Designing a minibinder against an AfaD family invasin

A tryptophan stands out among the valines, leucines and small polar residues of this binding site, which is built from strands and loops of an AfaD family invasin from Klebsiella quasipneumoniae.

Target sequence: MKNRQIPARHPWRLGYQLSRGVTIVMMLSASAMAEPVSLWVRMNPQVVAAPLKAGTVVGQGRIQSRETHSGFRVWLANPAMADSPACYRVSGTQDSHHVVTVCLKGENWLPEKAAGQGMVHPGGDIQADFTLTVADDTVIAADSYALQVNGALMTP

Starting minibinder, 91 residues: VKKPRFVPGLLPDLLARLRSAKLSDSPRIASAFLERVRKAAEESSEEYEEEAEEYSSGGGRARAFYYSVRVRDPDGSSIRTIQILTLFPPQ

In silico complex, binder last:
Amino acid sequence: MKNRQIPARHPWRLGYQLSRGVTIVMMLSASAMAEPVSLWVRMNPQVVAAPLKAGTVVGQGRIQSRETHSGFRVWLANPAMADSPACYRVSGTQDSHHVVTVCLKGENWLPEKAAGQGMVHPGGDIQADFTLTVADDTVIAADSYALQVNGALMTP
Amino acid sequence: VKKPRFVPGLLPDLLARLRSAKLSDSPRIASAFLERVRKAAEESSEEYEEEAEEYSSGGGRARAFYYSVRVRDPDGSSIRTIQILTLFPPQ
Repeated sequence: MKNRQIPARHPWRLGYQLSRGVTIVMMLSASAMAEPVSLWVRMNPQVVAAPLKAGTVVGQGRIQSRETHSGFRVWLANPAMADSPACYRVSGTQDSHHVVTVCLKGENWLPEKAAGQGMVHPGGDIQADFTLTVADDTVIAADSYALQVNGALMTP
Repeated sequence: VKKPRFVPGLLPDLLARLRSAKLSDSPRIASAFLERVRKAAEESSEEYEEEAEEYSSGGGRARAFYYSVRVRDPDGSSIRTIQILTLFPPQ
């Protein structure tokens, strides 16, 4: 959401005021009052061209919302590792032995307690960034892999 | 408010489609599935965004396709993304 009221050091300028007709439409379109959670995730296919060390970042993510919240929660729909709440098994569709273990990580993110519950970024920050990393030294075999990354607001 | 008809079990449905086909068909299958996701999101007024990228390493040895889709749940408090990466064997 953008705010127009404060050019704190700029004196009021008549020329700029005359061209504001389009802004009204954008405020209406921005019905940002119904701005729900947004989640962006991008995987990096370039990292699969070589052997990967454990901890290598293979994807980046961002969750954001202007709605009031007490935190963000992020998790995957993929099968969870039994004793790691934020790590998941991603299997190839052609050969289920092609498995990559992927973990959610991030500054100020806390893993949940139970398997598959993912991680939480506490607080009301508008935005929080995270990464997807491989859990083990691995080479990702030729196959097709799919992940579903879920995000949600935590309400106060 | 209308609950979206699209997408209980989005990942399992996609995986089932990919599993039943040749690897060389995976980009086409993923694209067709994402088209269905896009159409369903438009009909239910859900937010939808799509990204596709082809990657080839130097010398053409590694070739990959990447597709991404985002679907926000109608309550506005949760959202899902699906990431699809298809890696081909060297030629």

Every structure and outcome here is computed, and no affinity has been measured. The binder's third strand runs along target residues Asp143 to Gly151, while its second passes near the target's tryptophan, Trp40. Each candidate is built from the working design, the best so far, and compared with it.

1. The first candidate is I84V/L87D. In the binder's third strand, Ile84 only grazes the target, while Leu87 rests against target Val48 and Ile140 and makes a backbone hydrogen bond with Asp143. The predicted result is a loss relative to the working design. Asp87 gives up those contacts for a hydrogen bond to target Ser144, and Val84 now pairs with target Leu147, suggesting that the strand has slipped. A charge probably suits leucine's hydrophobic spot poorly.

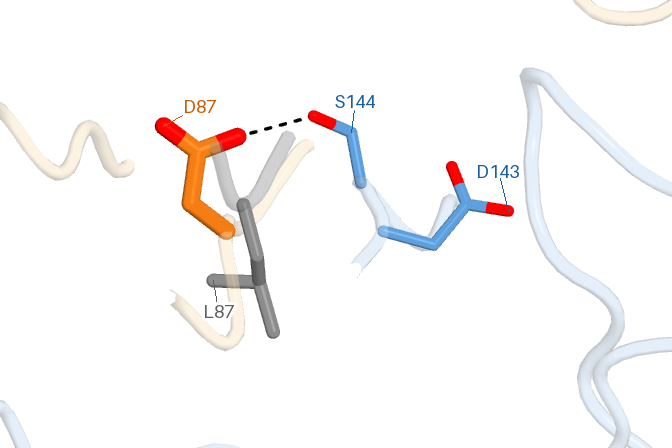
L87D near target Asp143 and Ser144, with the old binder overlaid on the new pose, the old side chain gray, the new one orange and target residues blue. These views use one predicted model apiece and draw its polar contacts as dashes; the description keeps to bonds found in a majority of the models.

2. Next comes I79V/L85F, in the same strand. Ile79 touches target Val37, Ser38, Leu39 and Gly151, and Leu85 pairs by its backbone with target Tyr145. Introducing these replacements leaves predicted affinity about unchanged, so neither is kept. Val79 still reaches target Val37 and Leu39, Phe85 finds Val47, and both backbone pairings survive. Modest changes in hydrophobic size seem tolerable here.

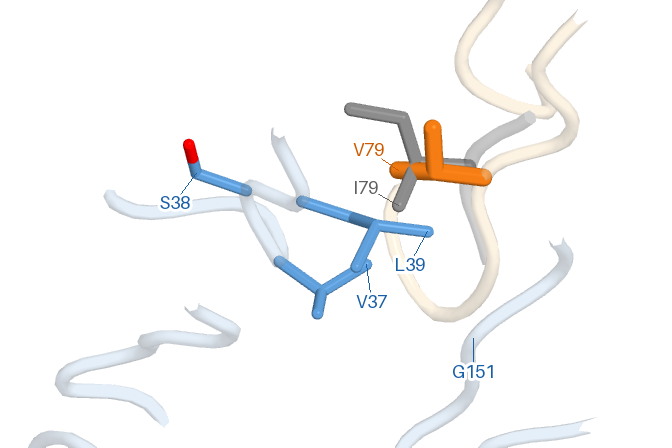
I79V beside target Val37, Ser38, Leu39 and Gly151.

3. R72M/I79L changes Ile79 again, along with second-strand Arg72, which lies against target Pro36 and hydrogen bonds to the Val37 backbone. If we introduce this pair, the model gives looser binding. Met72 touches target Glu35 instead, Leu79 loses target Leu39, and the repositioned binder drops its backbone bond to target Leu153. This end of the pairing may be fraying, through either replacement.

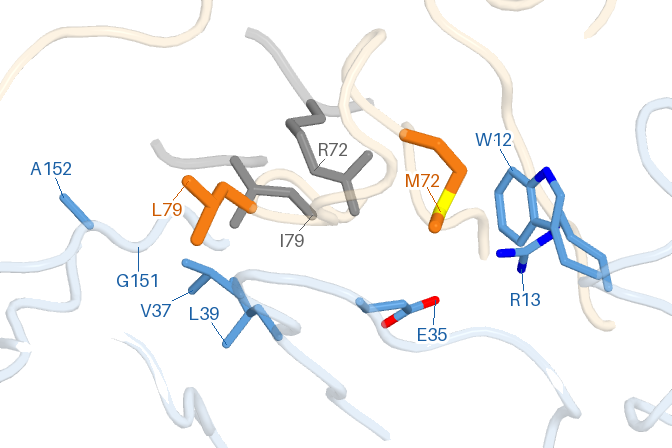
I79L and R72M, with the old binder overlaid, near target residues including Glu35, Val37, Leu39, Gly151 and Ala152.

4. L23H/L87P revisits Leu87 and replaces Leu23, which leans from the second helix onto target Gln94, Asp143 and Ser144. This set is predicted to underperform the working design. His23 keeps only target Gln94, and Pro87 loses target Val48, Ile140 and the backbone bond to Asp143. Proline has no amide hydrogen to donate, and like aspartate it leaves the hydrophobic contacts unmade, a likely shared weakness.

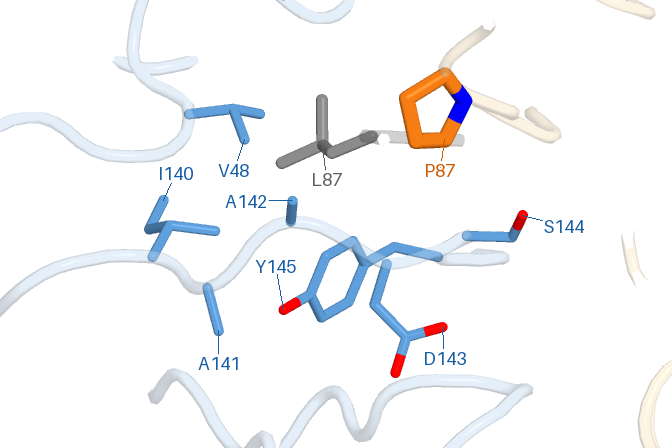
L87P with target Val48 and the stretch from Ile140 to Tyr145.

5. In R70K/T86G, second-strand Arg70 starts out against target Trp40, hydrogen bonded to the Leu39 backbone, and third-strand Thr86 bonds to target Ser144. With these replacements, computed affinity falls. Lys70 keeps its hydrogen bond but leaves the tryptophan, perhaps because it lacks arginine's flat guanidinium group. Gly86 has no hydroxyl to offer and may also make the strand too flexible.

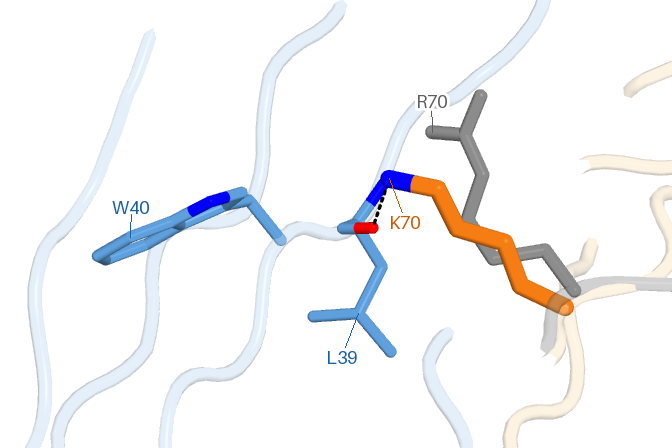
R70K beside target Leu39 and Trp40, with the old binder overlaid.

6. Y66S/Q83I alters neighboring strands. Tyr66 touches target Met43 and hydrogen bonds to the Val41 backbone, while Gln83 sits among target Val41, Met43 and Leu147. In the modelled complex, this candidate binds more favorably and becomes the working design. Ile83 contacts target Val41 and Met43 and keeps the backbone bond to Leu147, while Ser66 hardly reaches the target. A hydrophobic, strand-favoring isoleucine plausibly suits this patch better than glutamine, and serine may give it room, but the two effects cannot be separated.

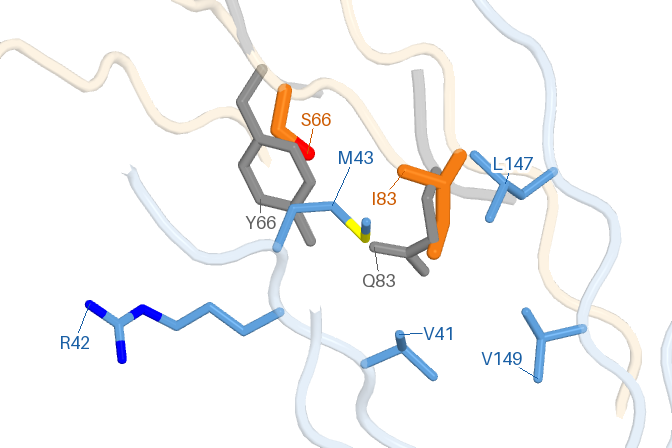
Q83I and Y66S with target Val41, Arg42, Met43, Leu147 and Val149.

7. P27L/E53Y replaces Pro27, a second-helix residue away from the interface, and first-strand Glu53, which forms a salt bridge with target Arg42. The prediction is a loss against the working design. Leu27 makes no lasting contact. Tyr53 lies against target Arg42 and hydrogen bonds to the Met43 backbone, but that probably does not repay the lost charge pairing.

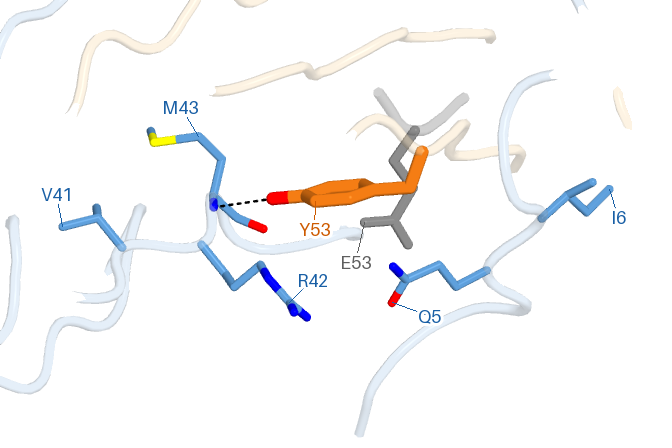
E53Y, with the old binder overlaid, near target residues including Val41, Arg42 and Met43.

8. A64I/R72K concerns the second strand, where Ala64 brushes target Val48 and Arg72 holds target Pro36 and Val37. Introducing the pair leaves expected affinity roughly where it was, and the working design stays. Lys72 lets go of the target, while Ile64 reaches target Met43 and binder Arg61 picks up target Val48 and Ala49. Gains may offset losses, or Arg72 may matter less than its contacts suggest.

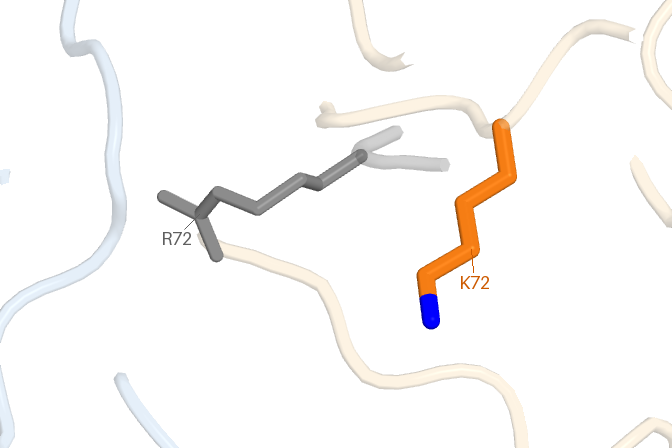
R72K, with the old binder overlaid and no target residue close enough to draw.

9. L23Y/F65E replaces Leu23, now nestled against target Gln94, Ala142, Asp143 and Ser144, and Phe65, a second-strand residue with no regular target contact. Here the model shows looser binding. Tyr23 retains target Gln94 and Asp143 but loses the other two. As with histidine, a ring may fit less well than leucine, although Glu65, still off the interface, could instead be unsettling the binder's fold.

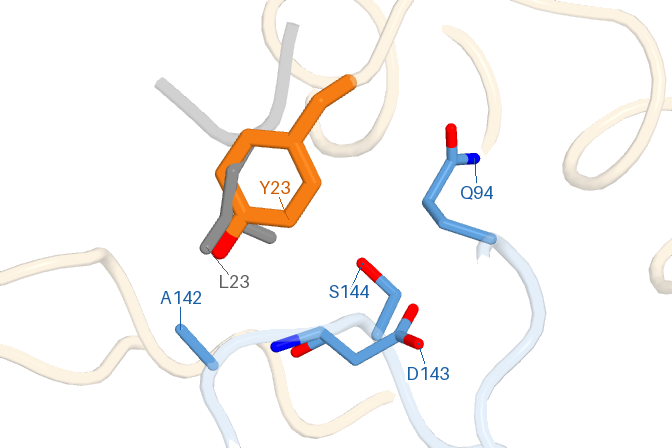
L23Y beside target Gln94, Ala142, Asp143 and Ser144.

10. R19G/E47S changes first-helix Arg19, which skims target Thr93 and Gln94, and Glu47, in a loop clear of the target. The candidate is predicted to match the working design and is not carried forward. Gly19 remains marginal and Ser47 remains out of contact, so neither original side chain appears to contribute much.

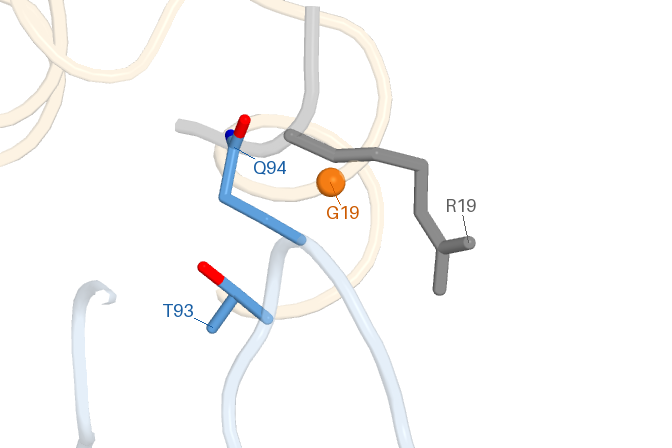
R19G near target Thr93 and Gln94.

11. L34Y/E50I replaces Leu34 in the second helix and Glu50 in the first strand, neither of which consistently touches the target. With these introduced, predicted affinity rises, and the candidate becomes the working design. Neither new residue engages the target, so contacts do not explain the gain. Isoleucine favors strands and might steady the binder's sheet, but that is conjecture.

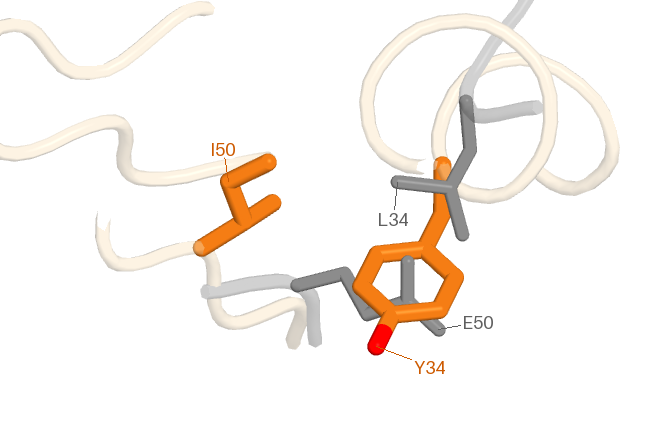
E50I and L34Y, with the old binder overlaid and no target residue close enough to draw.

12. S77T/I82L alters loop residue Ser77, whose backbone bonds to target Leu153, and third-strand Ile82, which touches target Gln148. In the modelled complex, this candidate binds less favorably. Thr77 keeps the backbone bond, but Leu82 moves to target Ala146, which binder Ile84 no longer contacts. Losing isoleucine's strand preference may hurt, as might crowding the loop with threonine.

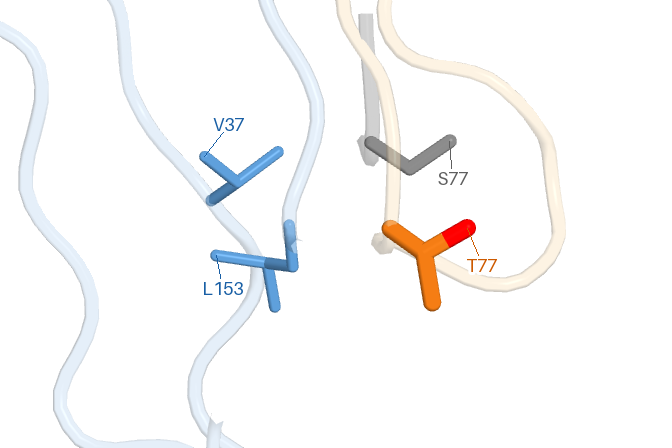
S77T with target Val37 and Leu153.

13. Y48L/S77T makes the same change at Ser77, still paired with target Leu153, and replaces Tyr48, in a loop off the interface. The computed result is a loss. Contacts are essentially unchanged and offer no explanation. Threonine at 77 is common to this candidate and the previous one, which casts suspicion on it, though it is never tested alone.

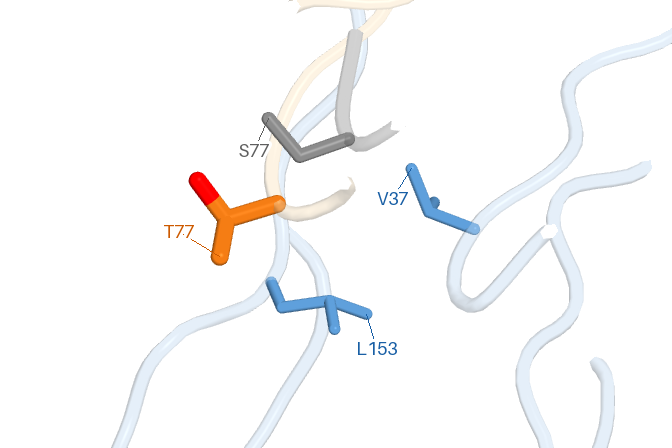
S77T in this candidate, beside target Val37 and Leu153.

14. S56P/S68M replaces serines in the first and second strands, neither in sustained contact with the target. Introducing them lowers predicted affinity sharply. Met68 reaches target Val41 and Arg42, while Pro56 stays out of contact. Proline may disrupt the binder's own sheet, or methionine may crowd the interface. Either way, added contact does not guarantee a better design.

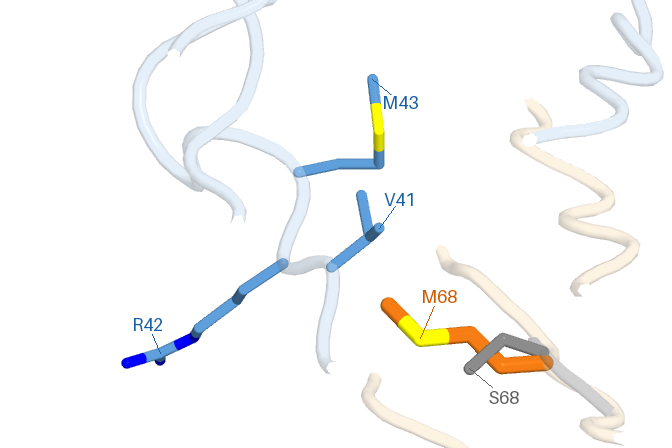
S68M against target Val41, Arg42 and Met43.

15. R19K/R80F changes the peripheral Arg19 and third-strand Arg80, which lies against target Asn150. If we introduce both, the model predicts looser binding. Lys19 stays marginal, while Phe80 touches target Gln148 and Asn150, and binder Ile84 loses target Ala146. Since even glycine appears tolerated at 19, the likelier cause is a hydrophobic ring set among polar amides.

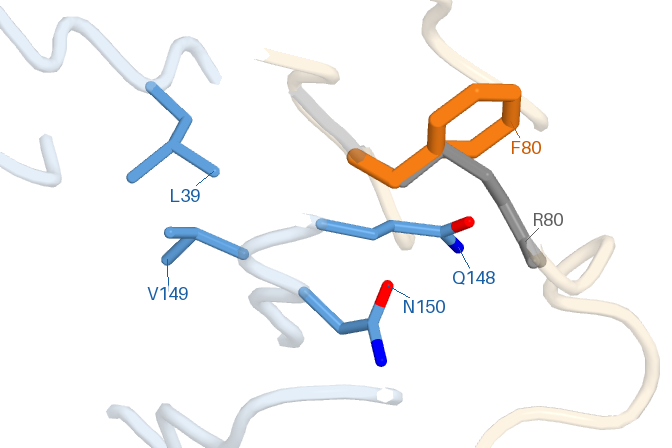
R80F with target Leu39, Gln148, Val149 and Asn150.

The best design overall is candidate 11, carrying L34Y/E50I/Y66S/Q83I. It is predicted to bind far better than the starting design, with a confidently modelled interface.

Final sequence: VKKPRFVPGLLPDLLARLRSAKLSDSPRIASAFYERVRKAAEESSEEYEIEAEEYSSGGGRARAFSYSVRVRDPDGSSIRTIIILTLFPPQ

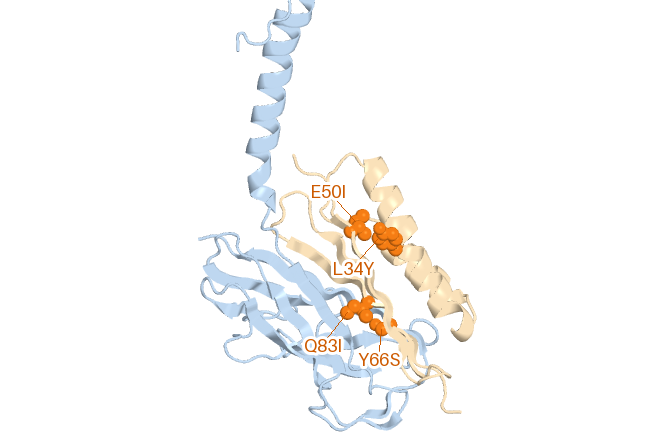
The whole final complex, with the target pale blue, the binder pale orange and side chains that differ from the start as orange spheres.

For this target, the predictions favor a binder strand whose backbone pairs with target Asp143, Tyr145, Leu147, Val149 and Gly151, with an adjoining loop bonded to Val37 and Leu153. One face of that strand should be hydrophobic: isoleucine or valine at binder position 79 for target Val37 and Leu39, isoleucine at 83 (favored together with Ser66) for Val41 and Met43, and leucine at 87 for Val48 and Ile140. On the other face, they favor keeping binder Arg80, Ile82 and Thr86, opposite target Asn150, Gln148 and Ser144.

Around that core, they favor keeping binder Leu23 beside target Gln94, Glu53 opposite target Arg42, and Ser77 in the loop, with Tyr34 and Ile50 helping as a pair from outside the interface. They argue against proline or glycine in the strands, a charge at 87, and rings at 23 or 80. Since every replacement is tested with a partner, each of these preferences remains an inference.